# Fitting a minibinder to a BrnT family toxin

How does a small, mostly helical protein grip a surface built largely of β-strands, where oily side chains lie among charged ones? It has to make up for the water it displaces from polar groups while fitting the nonpolar ones closely. That is the problem posed by this site on a BrnT family toxin from Acidithiobacillus.

Target sequence: MPSGVFFDDRALTTEDVNAEGEQHLVTMGRDFLGRVLIVVYTELSEDEIRLISARKASPGECKAYAKGVTP

Starting binder, 90 residues: SRRRARLLALMMAIIAMILQENIRELAGEGEEPEDYHVVVDEPVTEKSLIESLKKSIAILKKLDKKRPSEIRKEAIAFLEAMLKILEAAA

Here is the predicted structure of the unmutated complex.
Amino acid sequence: MPSGVFFDDRALTTEDVNAEGEQHLVTMGRDFLGRVLIVVYTELSEDEIRLISARKASPGECKAYAKGVTP
Amino acid sequence: SRRRARLLALMMAIIAMILQENIRELAGEGEEPEDYHVVVDEPVTEKSLIESLKKSIAILKKLDKKRPSEIRKEAIAFLEAMLKILEAAA
């Protein structure tokens, strides 16, 4: 996997546990228009993930991204 | 690895957001709410990502022939660049 392809090296990832105890990863990263996206996914194996959802970040989340922290 | 997982998730999320925005625009839903979500809930590998890119590019080109858009052309160019890099690395 080419590590430099279209990646946001300032992307931030945290773990979140839902009400059912499932561990999800939440990444804040920029798209090609510079919009910050909130992406929720889980790891299935070394080379496979399950993408759960994606959305544009809220203004507060964008501010947190700019500071290098997660909300 | 966590870096690879993050890249797969972000790339696929970008593809899905682009495609859904363009489909919603043609259905007369051109304005998105600020809290709009794309729910995907599907497995993603490097191989399936490449296939999704190919399918999305084809759909976007078909839409652009019927209803040309400069923003859509930019999205197509971005997806084609992503596909070219991923295929060259495979």
């Amino acid at each position: 996997m080419p590590s430099g392809v279209f990646f946001d090296d300032r992307a931030l990832t945290t773990e979140d546990v839902n009400a059912e105890g499932e561990q999800h990863l939440v990444t804040m990263g920029r798209d090609f228009l510079g919009r910050v996206l909130i992406v929720v996914y889980t790891e299935l194996s070394e080379d496979e993930i399950r993408l759960i959802s994606a959305r544009k970040a809220s203004p507060g989340e964008c501010k947190a991204y700019a500071k290098g922290v997660t909300p | 690895s966590r870096r690879r997982a993050r890249l797969l998730a972000l790339m696929m999320a970008i593809i899905a957001m682009i495609l859904q925005e363009n489909i919603r625009e043609l259905a007369g839903e051109g304005e998105e709410p600020e809290d709009y979500h794309v729910v995907v809930d599907e497995p993603v590998t490097e191989k399936s990502l490449i296939e999704s890119l190919k399918k999305s590019i084809a759909i976007l080109k078909k839409l652009d022939k019927k209803r040309p858009s400069e923003i859509r052309k930019e999205a197509i160019a971005f997806l084609e660049a992503m596909l070219k890099i991923l295929e060259a690395a495979a």

Every structure and binding outcome here comes from prediction, and none has been measured. The starting binder meets the target through its first helix, a short strand with its flanking loops, and parts of its other helices. Each step makes one swap in the best design so far.

## 1. V44S

Binder V44, in the short strand, rests against target I49 and shares a backbone hydrogen bond with it. What happens with a small, polar serine here?

Result: Predicted affinity falls, and valine stays. Serine keeps the hydrogen bond and the contact with target I49, but binder M12 loses its hold on target L51. Valine's branched, nonpolar side chain suits strands and may help organize the nearby packing.

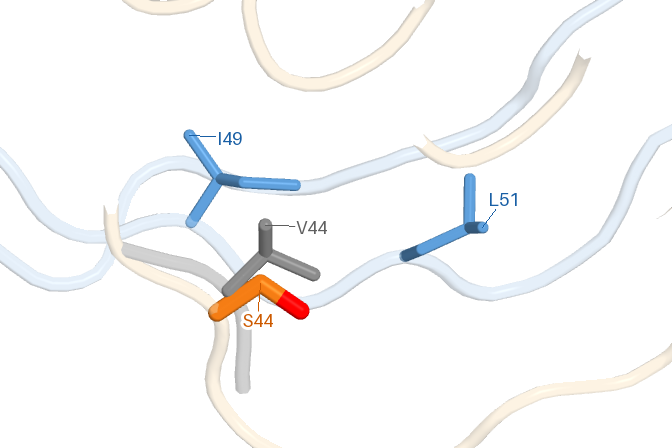
V44S beside target I49 and L51, with the old side chain in gray, the new one in orange and target residues in blue. These views use one predicted model apiece and draw its polar contacts as dashes; some don't hold up in repeat predictions, and the text doesn't count them.

## 2. V44R

What if binder V44, lying against target I49, instead becomes a long, positively charged arginine?

Result: Again predicted affinity falls, so the swap is dropped. Arginine preserves the backbone bond and packing with target I49, yet binder M12 once more parts from target L51. A similar loss from a smaller and a larger residue suggests that valine's shape and oiliness both count.

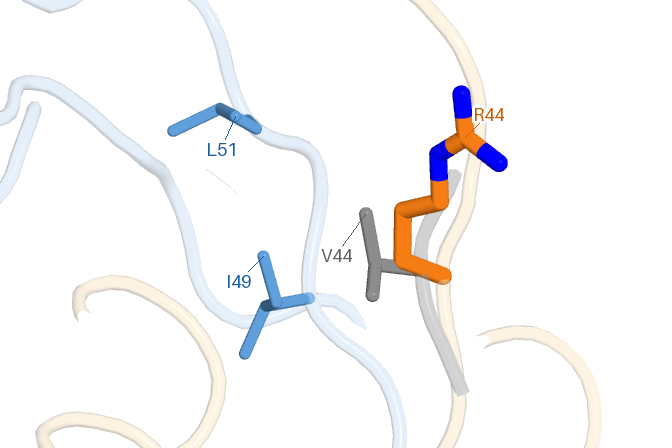
V44R with target I49 and L51.

## 3. P43R

Next door in the strand, binder P43 sits against target L44 and E48. How does arginine fare at this position?

Result: Predicted affinity rises, and P43R joins the best design so far. Arginine still touches both target residues and adds a salt bridge to E48. That charge pairing is the likely benefit, although removing proline's rigid ring may also ease the strand.

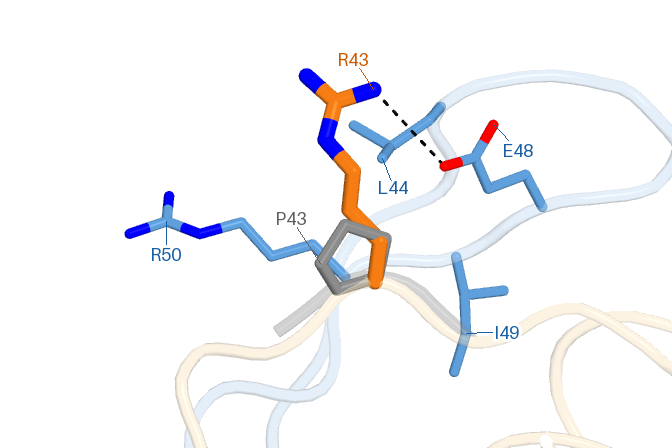
P43R with target L44, E48, I49 and R50.

## 4. L8K

In the first helix, binder L8 leans on target I49. What does a lysine do in its place?

Result: Predicted affinity falls sharply, and leucine is kept. Lysine only grazes target E46 and D47. Salt bridges from binder R2 to target E15 and binder R4 to target D47 disappear, as does binder M17's contact with target R55. Nearby acids apparently cannot repay the loss of nonpolar packing.

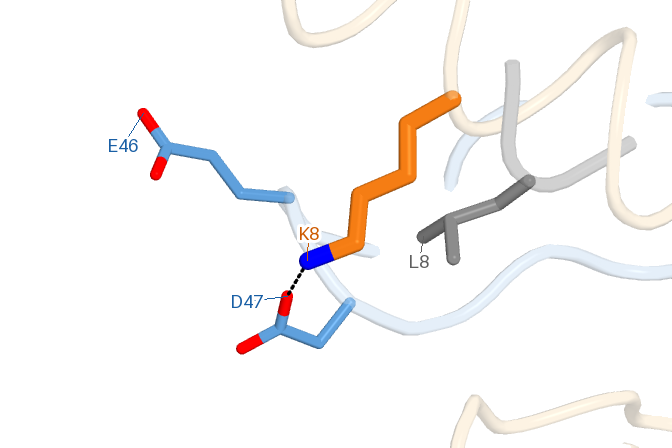
L8K near target E46 and D47, with the old binder laid onto the new pose.

## 5. A81I

Binder A81, in the third helix, has no consistent contact with the target. Does a bulkier isoleucine make a difference?

Result: Predicted affinity holds steady, so alanine remains. Isoleucine finds no lasting partner either, which probably explains why its extra nonpolar surface earns nothing.

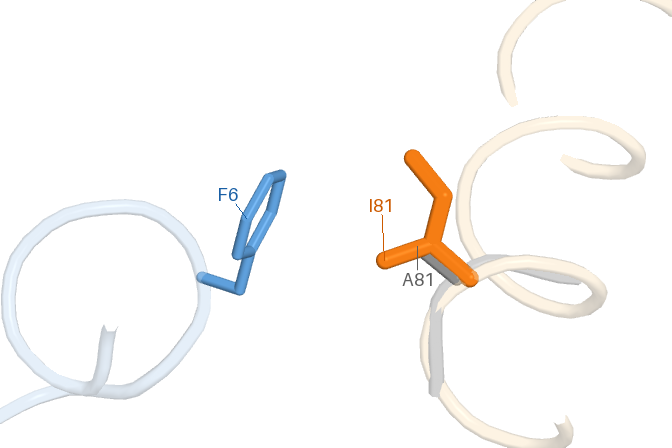
A81I with target F6.

## 6. V39I

Binder V39, in the loop before the strand, brushes target I52 and S53. What comes of lengthening it by one carbon to isoleucine?

Result: There is little change in predicted affinity, and the swap is set aside. Isoleucine touches the same target residues just as lightly, so the added carbon seems to fill no useful space.

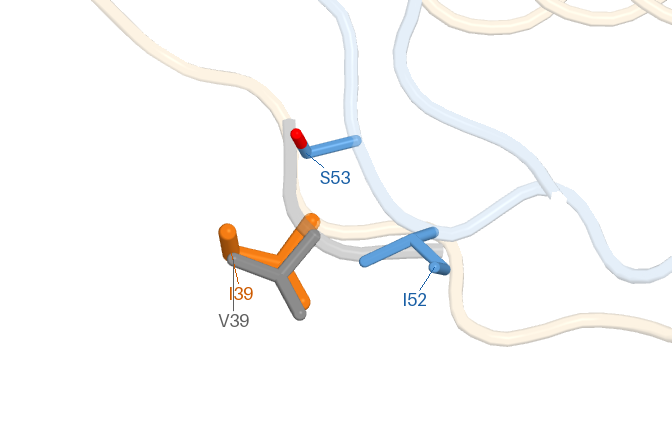
V39I with target I52 and S53.

## 7. E32W

Binder E32, a loop residue, forms a salt bridge with target K56. What follows when a large aromatic tryptophan replaces the acid?

Result: Predicted affinity stays about level, and E32 is retained. The bridge is gone and tryptophan settles on no target residue. This loop's charge pair appears to contribute little, perhaps because water competes well for both partners.

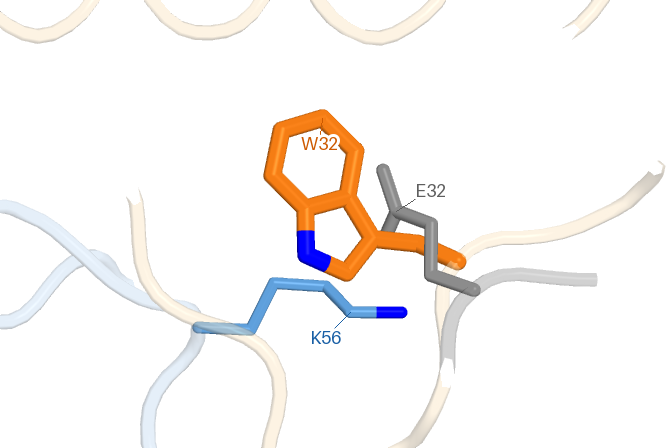
E32W with target K56.

## 8. L10E

Binder L10, in the first helix, lies over target G29. How does the site respond to a negatively charged glutamate?

Result: Predicted affinity falls, leaving leucine in place. Glutamate packs against target T27 instead, and binder A13 gains a contact with target L51. Glycine has no side chain, so leucine probably covers a shallow hollow where a charge would be poorly hydrated.

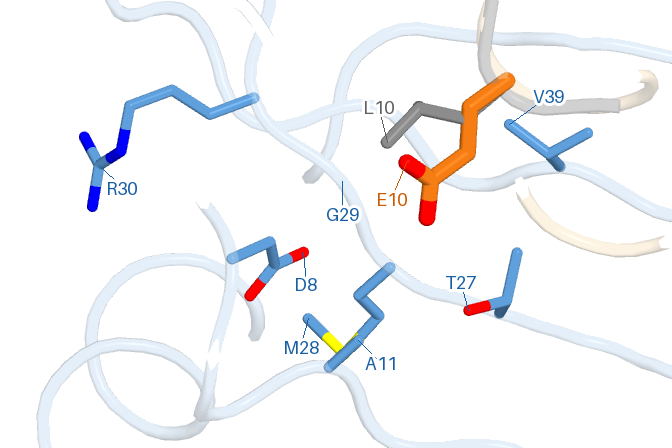
L10E amid target D8, A11, T27, G29, R30 and V39.

## 9. L8D

Back at binder L8, which rests on target I49, what is the effect of a short, acidic aspartate?

Result: Predicted affinity falls steeply, and the swap is discarded. The prediction cannot place this binder reliably, so there are no new contacts to interpret. Together with lysine, the outcome suggests that neither charge can stand in for leucine's nonpolar bulk.

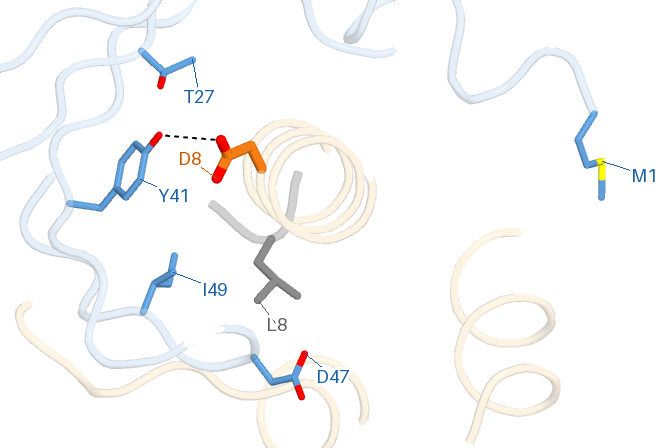
L8D with target M1, T27, Y41, D47 and I49.

## 10. R2E

Near the start of the first helix, binder R2 makes a salt bridge with target E15 and lies against target L25. What does reversing its charge with glutamate do?

Result: Predicted affinity hardly moves, and arginine stays. Glutamate gives up those contacts and just skims target T13. This end of the helix seems to bear little of the load.

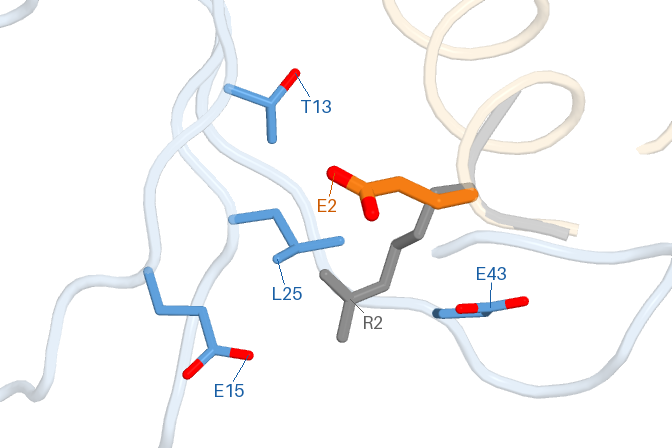
R2E with target T13, E15, L25 and E43.

## 11. A5L

Binder A5, in the first helix, touches target E43. What happens when it grows into leucine?

Result: Predicted affinity is essentially unchanged, so the swap is not kept. Leucine reaches target E43, E46, D47 and I49, while binder R2 and R4 lose their bridges to target E15 and D47, respectively. The gains and losses may cancel, or both may be minor.

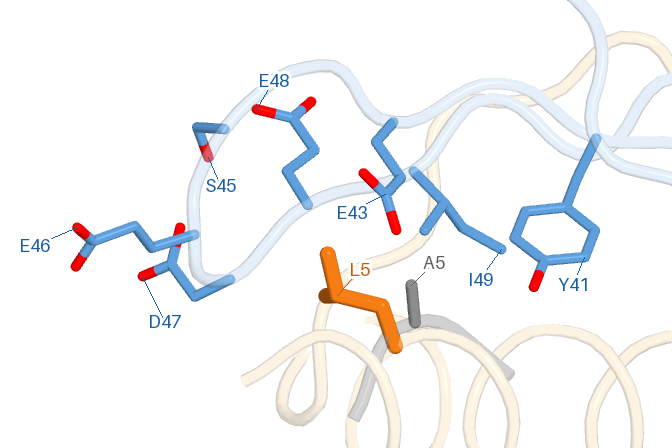
A5L among target Y41, E43, E46, D47 and I49.

## 12. R3E

Binder R3, also in the first helix, makes only glancing contact with target S3, G4 and F7. Does switching it to glutamate matter?

Result: The design keeps about the same predicted affinity, and R3 remains. Glutamate has no stable target partner. A position this peripheral can probably carry either charge.

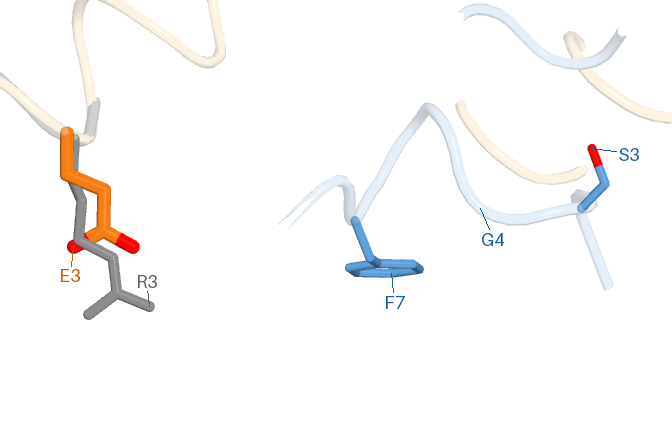
R3E with target S3, G4 and F7.

## 13. L8A

Alanine is uncharged and well suited to helices. How does it do in place of binder L8, the neighbor of target I49?

Result: Predicted affinity falls by a large margin, and leucine stays. Alanine makes no dependable target contact. Binder R6 shifts its packing from target A11 to T13 and Y41, and the binder's bridges to target E15 and D47 are lost.

Those bridges also vanish in step 11 with no net cost. The likelier cause is the one shared by lysine, aspartate and alanine: none supplies a large nonpolar side chain for target I49.

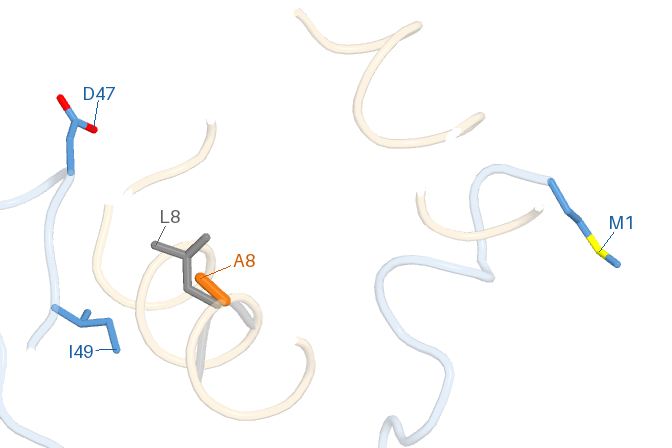
L8A with target M1, D47 and I49.

## 14. T45Q

Just past the strand, binder T45 sits against target E48. What does a longer polar residue, glutamine, bring?

Result: Predicted affinity falls, so threonine is retained. Glutamine still touches target E48, and the contacts do not explain the loss. Threonine's compact, branched shape may steady the backbone as it leaves the strand.

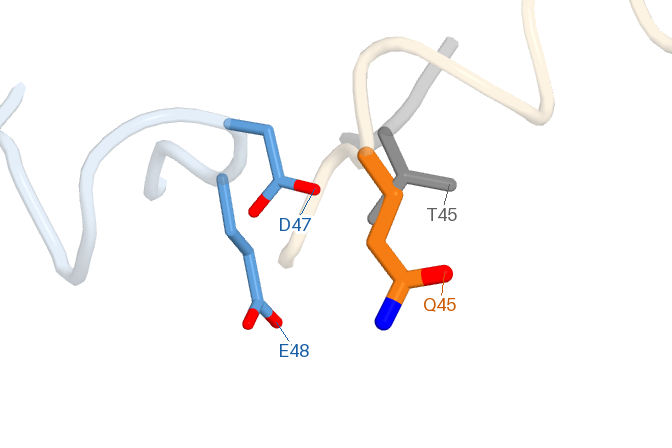
T45Q with target D47 and E48.

## 15. Y36E

Binder Y36, in the loop before the strand, lightly touches target R55. How does glutamate fare beside this positive residue?

Result: Predicted affinity is much as before, and tyrosine is kept. Glutamate grazes target A54, R55 and K56 without forming a salt bridge. Simply placing opposite charges near each other appears insufficient here.

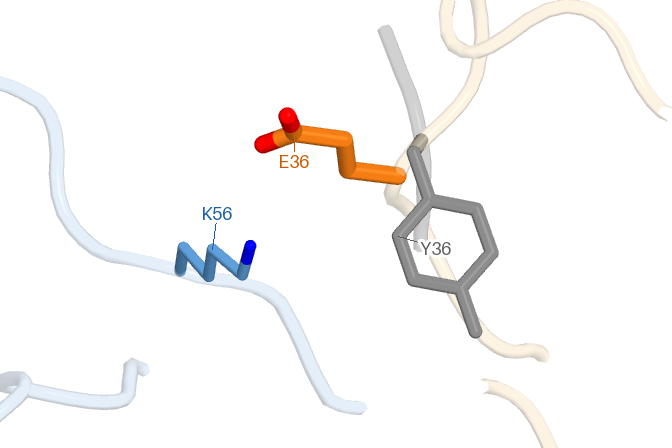
Y36E with target K56.

## 16. F78W

Binder F78, in the third helix, packs against target F32. What changes with tryptophan, whose larger ring system carries an NH group?

Result: Predicted affinity rises, and F78W is carried forward alongside P43R. Tryptophan keeps the contact with target F32 and adds a hydrogen bond to the backbone of target F6. Binder L10 and M11 now meet target F7, and binder I14 meets target F32, though binder R6 stops packing against target A11.

The ring NH offers a donor that phenylalanine lacks. It may hold the target's loop where the binder's first helix can also reach it.

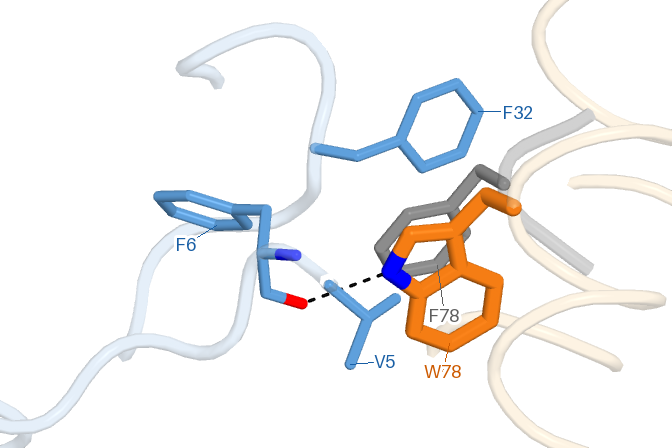
F78W with target V5, F6 and F32.

## 17. A5L

With W78 now in the binder, its A5 still touches target E43. What does leucine do in this setting?

Result: Predicted affinity again stays level, and alanine remains. Leucine contacts target E43, E46, D47, E48 and I49. Meanwhile binder R2, L8 and L10 lose their packing with target L25, I49 and F7, respectively. The new leucine may partly take over from binder L8, redistributing contact without improving the fit.

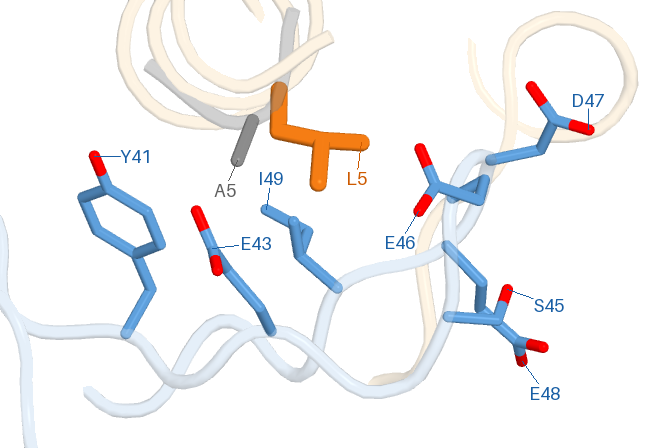
A5L among target Y41, E43, E46, D47, E48 and I49.

## Which design comes out best?

The best design overall combines P43R and F78W. Its predicted affinity is far above that of the starting binder, and its interface is modelled with confidence.

Final sequence: SRRRARLLALMMAIIAMILQENIRELAGEGEEPEDYHVVVDERVTEKSLIESLKKSIAILKKLDKKRPSEIRKEAIAWLEAMLKILEAAA

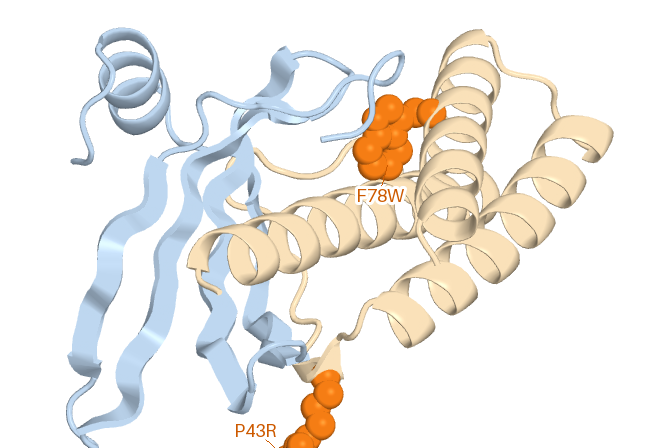
The final complex, with the target in pale blue, the binder in pale orange and the side chains changed by P43R and F78W as orange spheres.

## What does this target want from a binder?

The predictions favor a nonpolar face on the first helix. Binder position 8, beside target I49, is the most sensitive one tried and prefers leucine to a charged or small residue. Binder position 10 likewise favors leucine over glutamate. Binder M12, A13, I14, M17 and I18 extend this face in the model, though none is tested by a swap.

They also favor a short binder strand that pairs with the target's backbone around I49 to I52. Here the preferred binder residues are arginine at 43 to meet target E48, valine at 44 against target I49, and threonine just beyond at 45. On the third helix, position 78 favors tryptophan, which both packs against target F32 and hydrogen bonds to the backbone of target F6.

Little is predicted to come from the charge changes tried at binder positions 2, 3, 32 and 36, or from added bulk at 5, 39 and 81. The changes the predictions advise against are shrinking or charging binder L8, making L10 acidic, making V44 polar or charged, and lengthening T45 to glutamine.